# Side-chain replacements in a nanobody against a DnaB-like domain

The target is a DNA helicase DnaB-like N-terminal domain-containing protein from an Acidobacteriota bacterium.

Target sequence: MDEAERHLSTAEMERSLLAALCASALDPQTHAEILERLAVHTYANPDHKVIFGALLKMPRASAQHIRETLSARLTLLGFPDIDVEPIFELAPPSPERIRTLLHQLSR

Starting nanobody, numbered sequentially: EVQLAESGGGLVEPGGSLRLSCAASGRIDDIAGMGWGRQAPGKQRELVATIFVNGIIVYVDSVKGRFTISRDNAKNTVYLQMNSLKPEDTAVYYCNALQFSDFGPFERSWGQGTQVTVSS

In silico complex, binder last:
Amino acid sequence: MDEAERHLSTAEMERSLLAALCASALDPQTHAEILERLAVHTYANPDHKVIFGALLKMPRASAQHIRETLSARLTLLGFPDIDVEPIFELAPPSPERIRTLLHQLSR
Amino acid sequence: EVQLAESGGGLVEPGGSLRLSCAASGRIDDIAGMGWGRQAPGKQRELVATIFVNGIIVYVDSVKGRFTISRDNAKNTVYLQMNSLKPEDTAVYYCNALQFSDFGPFERSWGQGTQVTVSS
């Protein structure tokens, strides 16, 4: 059991959903549900909001392509200081975990 | 600042159809998605349909299979085709746009709304 994820903060939940968007195996409906939830979400970590914006402009792409291009896109948006490594260090959540996170963020 | 102009609401019998339109003008360069929300009397506004700039479309469950969102990029206009309308669909329908800027904050802007009434 992953005890560290049992009581996630809002920022940790944001990071986990962003990691899911960066994964290559996300089915289209789950992808759309994450986008809609994060688009209306009030962000605890403002860097996560900017990362989300950059991801919204990307077509669905491989995890490798996202990893290679995300920092450059953030720099073009005016945020060269944002560190994306915490997103890519996190194992992407399972589909069932994603559904739980979406429910928790909706309250 | 983005301006959103809705049209196409009206009165229709159950089982009928309506098509809503929403044209975006003004500051449109940073639109990341457009869509529709609705607010029925005595209820909170809910999102109904969104089309993101990457082509992904989301619907609320109650309208899946009946409503279709589409976008004309050349006109910066989004459409909501509403088929098989039910009395439960009666609401003010609001166009919305999700925007971001180079400095990162997202905002969702709303239009003034168009009334849709489904009654026998």

All structures and binding outcomes here are computed, not measured.

## 1. Positions 100, 103 and 108

The first design makes three CDR3 replacements: F to I at position 100, F to M at 103 and R to I at 108. Binder F100 lies against target K57, F103 has no stable contact, and R108 forms a salt bridge with target E36. The predicted verdict is a loss, so the starting sequence remains the parent. No reliable pose emerges. Losing the salt bridge may matter, but the replacements cannot be judged separately.

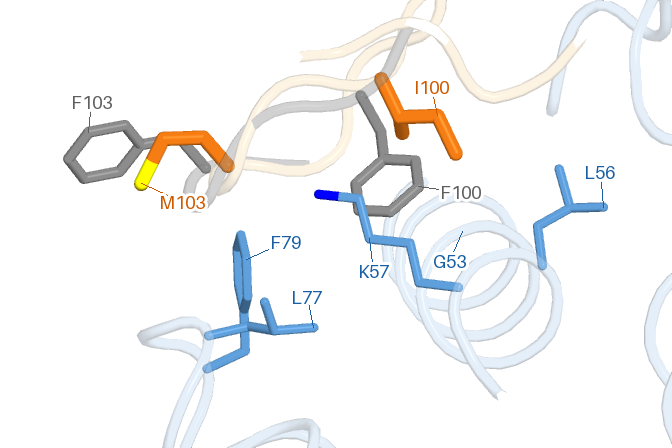
Replacements at 100 and 103 near target K57 and F79, with old side chains gray, new ones orange and target residues blue. The close-ups each come from a single predicted structure, whose polar contacts are dashed; the description keeps to bonds found in a majority of the models.

## 2. Position 58

In CDR2, valine packs against target A32 and E36. With V to S at position 58, the complex is predicted to form more readily, and this design becomes the parent. Serine only grazes target Q29, A32 and E36. A small, neutral polar group may suit this partly polar surface better.

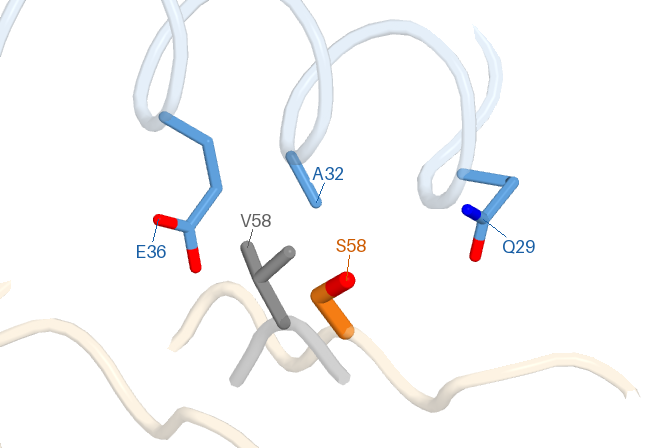
V to S at position 58, beside target Q29, A32 and E36.

## 3. Position 56

The CDR2 replacement I to N at position 56 removes a side chain resting on target H31, A32 and L35. The variant is a weaker predicted binder than the parent and is dropped. Its placement is uncertain, but a short amide probably covers this largely nonpolar patch poorly.

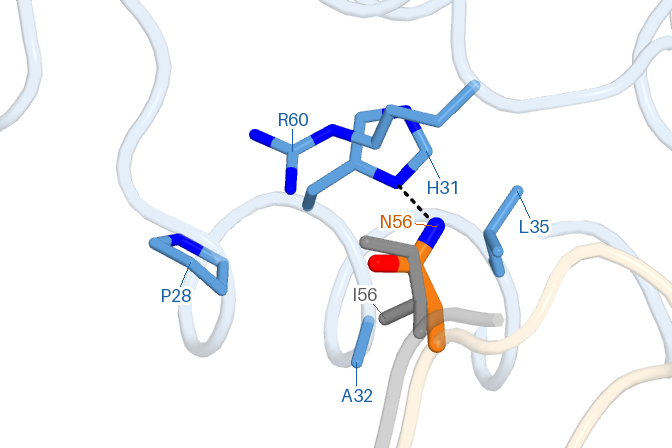
I to N at position 56, near target H31, A32 and L35.

## 4. Position 52

The CDR2 phenylalanine contacts target L35, E36 and L56. Versus the parent, F to L at position 52 is predicted to bind far worse and is rejected. No dependable pose results. Leucine is also hydrophobic, so the ring's size and flat shape probably matter.

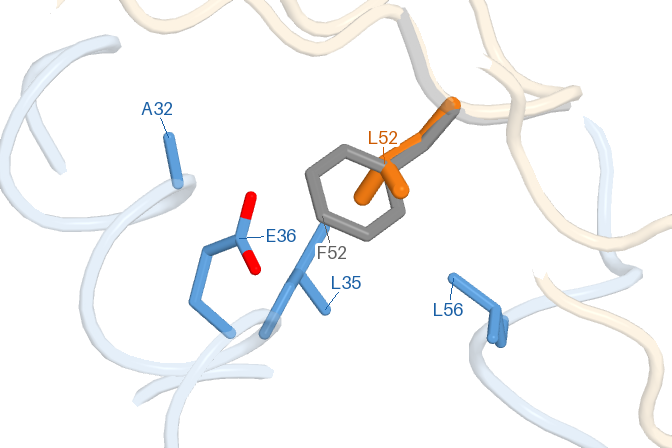
F to L at position 52, overlaid on the parent's pose near target L35, E36 and L56.

## 5. Position 105

In CDR3, P to F at position 105 replaces a proline that brushes target A39, V40, H41 and K49. The computed verdict is a loss, and the parent stays. Phenylalanine merely skims K49, and the backbone of binder S101 loses its hydrogen bond to that lysine. Proline may help by shaping the loop.

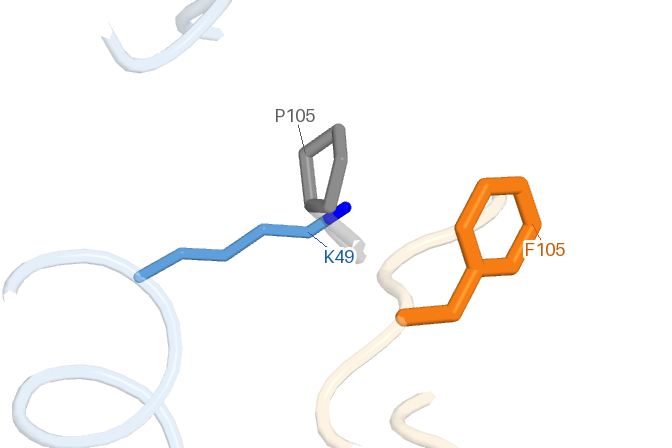
P to F at position 105 near target K49, with the parent overlaid on the new pose.

## 6. Position 52

F to Y at position 52 adds a hydroxyl to the ring lying on target L35, E36 and L56. The complex is expected to form less readily, so phenylalanine stays. Tyrosine keeps those contacts and hydrogen-bonds to E36. The bond may not repay the cost of stripping water from both polar groups.

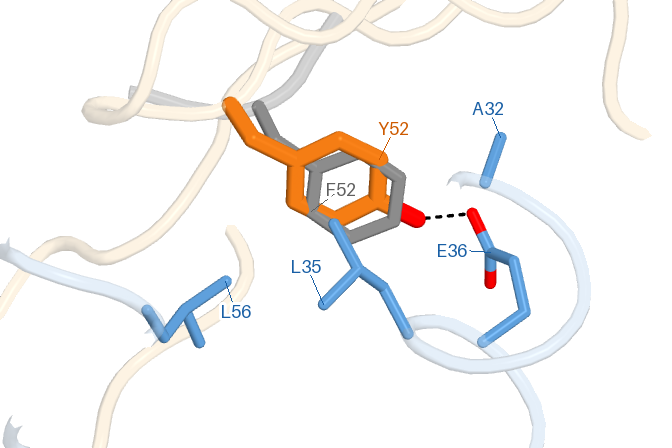
F to Y at position 52, beside target L35, E36 and L56.

## 7. Position 58

S to D at position 58 replaces the serine lightly touching target Q29, A32 and E36. This variant is a weaker predicted binder and is set aside. Aspartate packs against A32 but brings negative charge close to E36, making repulsion the likely cause.

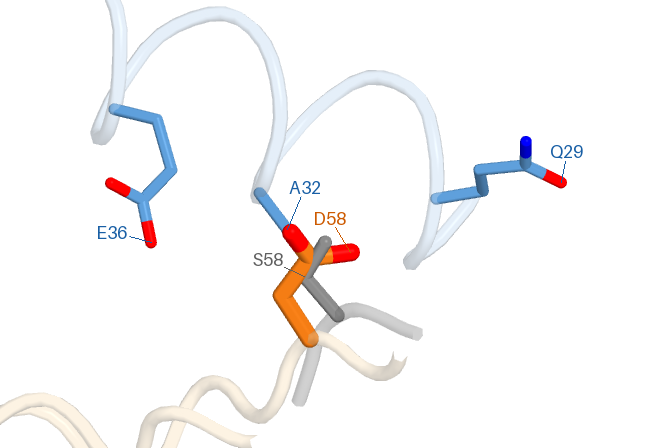
S to D at position 58, near target Q29, A32 and E36.

## 8. Position 106

This CDR3 phenylalanine contacts target A39, F52 and L56, and forms a backbone hydrogen bond with A39. F to W at position 106 is predicted to bind about as well as the parent, which is retained. Tryptophan also reaches target G53 but lacks the hydrogen bond. Extra bulk apparently offers no net benefit.

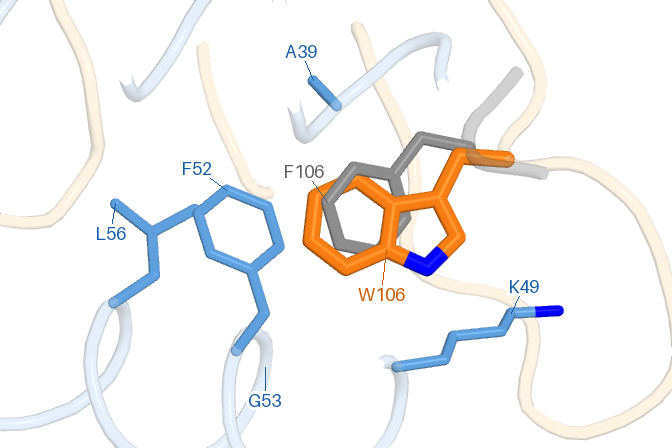
F to W at position 106, beside target A39, F52, G53 and L56.

## 9. Position 56

I to Y at position 56 replaces the isoleucine on target H31, A32 and L35. The predicted verdict is a gain, giving a new parent. Tyrosine spans target P28, H31, L35 and R60. Binder T50 now packs against target E36, while the backbones of binder G55 and Y59 hydrogen-bond to target R60 and Q29, respectively. The broad ring seems to seat CDR2 more fully.

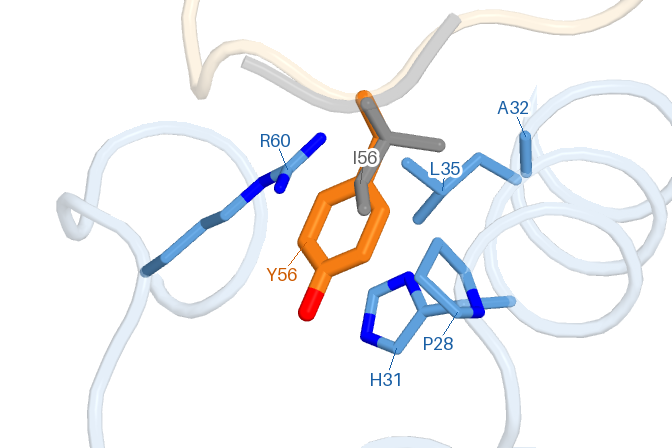
I to Y at position 56, among target P28, H31, L35 and R60.

## 10. Position 106

F to P at position 106 removes the ring on target A39, F52 and L56, at a residue whose backbone bonds to A39. The complex is predicted to form more readily, and proline is carried forward. It rests on target A39 and V40. Binder L98 gains contact with V40, and binder F100 with target A39 and K49. Binder F52, G55 and P105 lose their respective links to target L56, R60 and V40. Proline may stiffen CDR3 and leave room for F100 to settle.

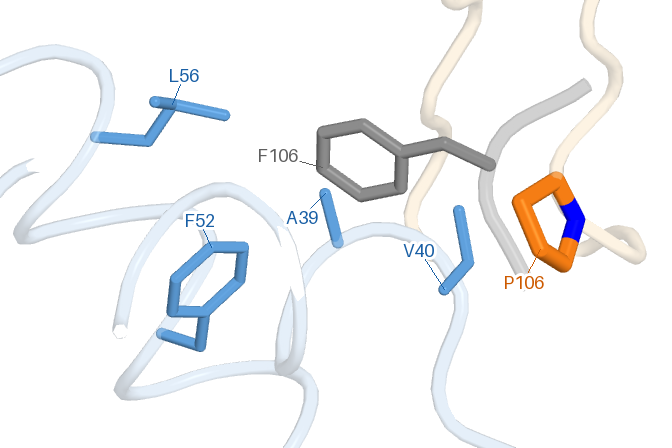
F to P at position 106, near target A39, V40, F52 and L56.

## 11. Positions 98, 100 and 104

This design combines L to R at position 98, F to Y at 100 and G to S at 104, all in CDR3. The leucine contacts target A39 and V40, the phenylalanine contacts target A39, K49, F52, G53 and L56, and the glycine backbone bonds to K49. The variant is a far weaker predicted binder and is discarded. Its pose is unresolved. Charged or polar groups may disrupt the hydrophobic packing, although no single replacement can be blamed.

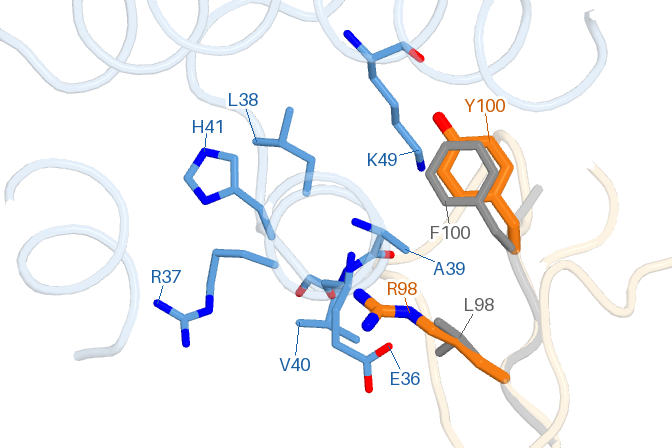
Replacements at 98 and 100, overlaid on the parent's pose near target A39, V40 and K49.

## 12. Position 52

In the current parent, binder F52 lies on target A32, L35 and E36. Here F to Y at position 52 is predicted to bind worse and is not kept. Tyrosine preserves the packing and hydrogen-bonds to E36, and binder G55 regains its bond to target R60. However, binder T50 loses its bond to E36, so the hydroxyl may simply displace an existing partner.

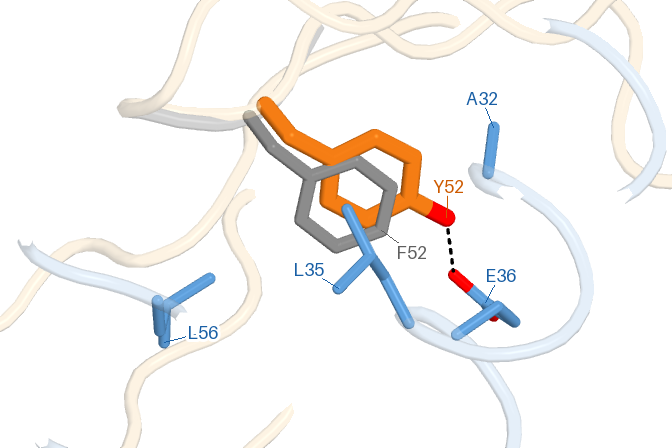
F to Y at position 52, beside target A32, L35 and E36.

## 13. Position 56

Y to M at position 56 replaces the ring now covering target P28, H31, A32, L35 and R60. The computed verdict is a loss, so tyrosine stays. Methionine reaches all but R60, and binder L98 loses contact with target V40. A flexible chain probably fills this site less well than a ring.

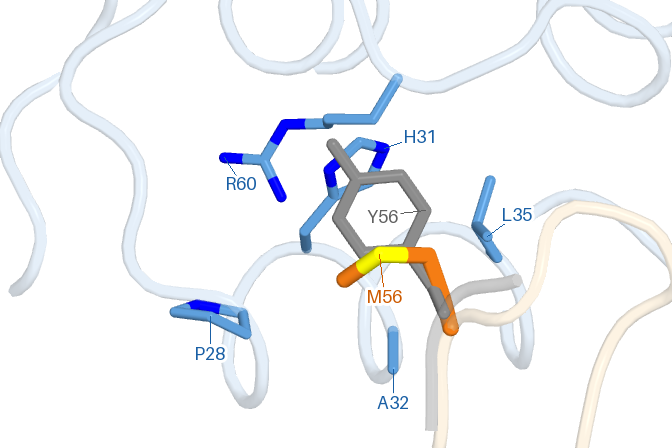
Y to M at position 56, among target P28, H31, A32, L35 and R60.

## 14. Position 59

This CDR2 tyrosine hydrogen-bonds to target Q29 through its backbone. With Y to E at position 59, the complex is expected to form about as readily, and the parent stands. Glutamate keeps the bond, which plausibly explains why the side chain matters little.

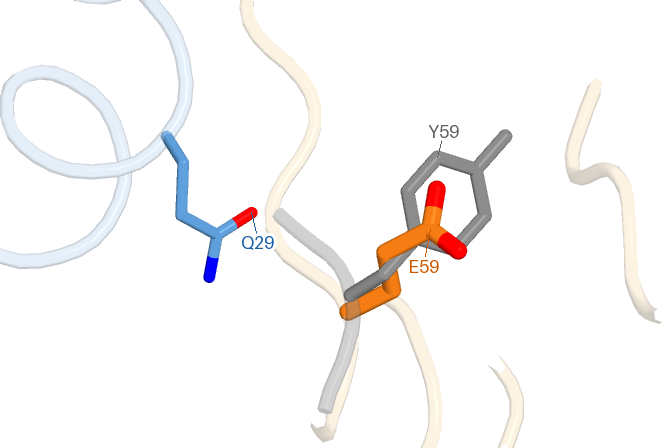
Y to E at position 59, beside target Q29.

## 15. Positions 55, 101 and 104

This design combines G to S at position 55 in CDR2 with S to H at 101 and G to A at 104 in CDR3. Binder G55 grazes target R60, while the other two make backbone hydrogen bonds to target K49. The variant is a stronger predicted binder and becomes the parent. The contacts are unchanged and do not explain the gain, nor can any one replacement be credited.

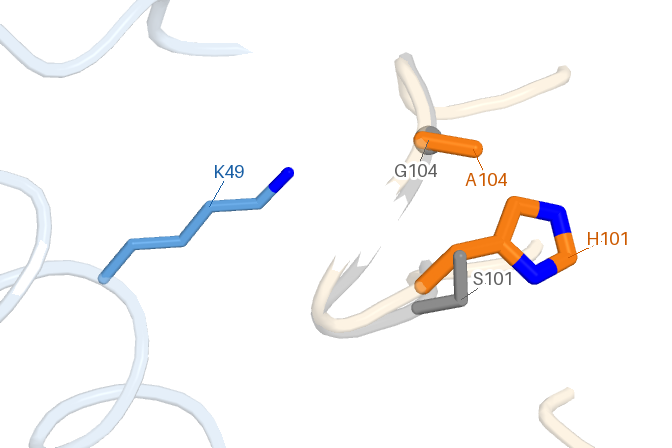
Replacements at 101 and 104, beside target K49.

## 16. Position 102

This CDR3 aspartate has only glancing contact with target K49 and K57. Versus the parent, D to L at position 102 is predicted to bind better and is adopted. Leucine packs against target V50, and its backbone hydrogen-bonds to K49. These contacts seem worth more than a loose attraction to the lysines.

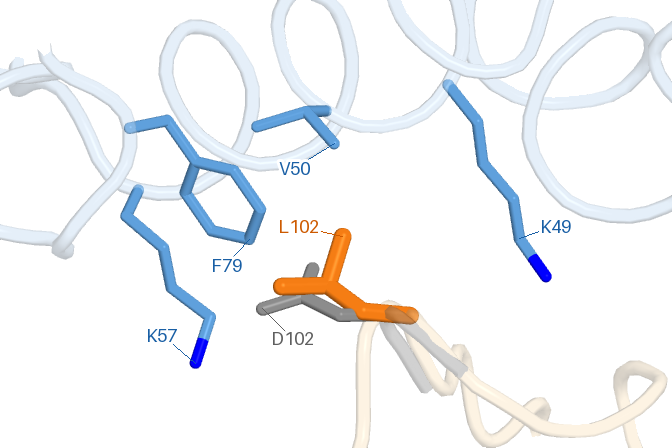
D to L at position 102, near target K49, V50 and K57.

## What the target asks of a binder

Design 16 is the best overall, with a confidently modelled interface and far better predicted binding than the start.

Final sequence: EVQLAESGGGLVEPGGSLRLSCAASGRIDDIAGMGWGRQAPGKQRELVATIFVNSYISYVDSVKGRFTISRDNAKNTVYLQMNSLKPEDTAVYYCNALQFHLFAPPERSWGQGTQVTVSS

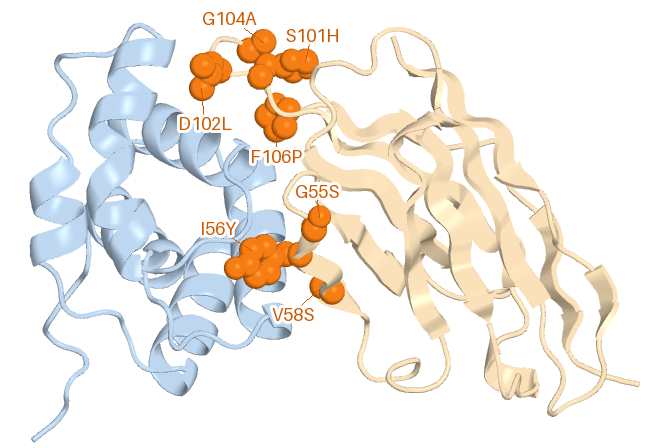
The final complex, with target pale blue, binder pale orange and side chains differing from the start as orange spheres.

In CDR2, the predictions favor phenylalanine at 52 against target A32, L35 and E36, tyrosine at 56 reaching target P28 and R60, and a small, neutral serine at 58.

In CDR3, they favor proline at 105 and 106, and leucine at 102 against target V50. The best design also keeps hydrophobic L98 and F100 around target A39, backbone bonds from 101, 102 and 104 to target K49, and the salt bridge from binder R108 to target E36. Positions 98, 100 and 108 are never varied alone, so their requirements are less certain.

The predictions disfavor leucine or tyrosine at 52, asparagine or methionine at 56, phenylalanine at 105, and negative charge at 58 beside target E36.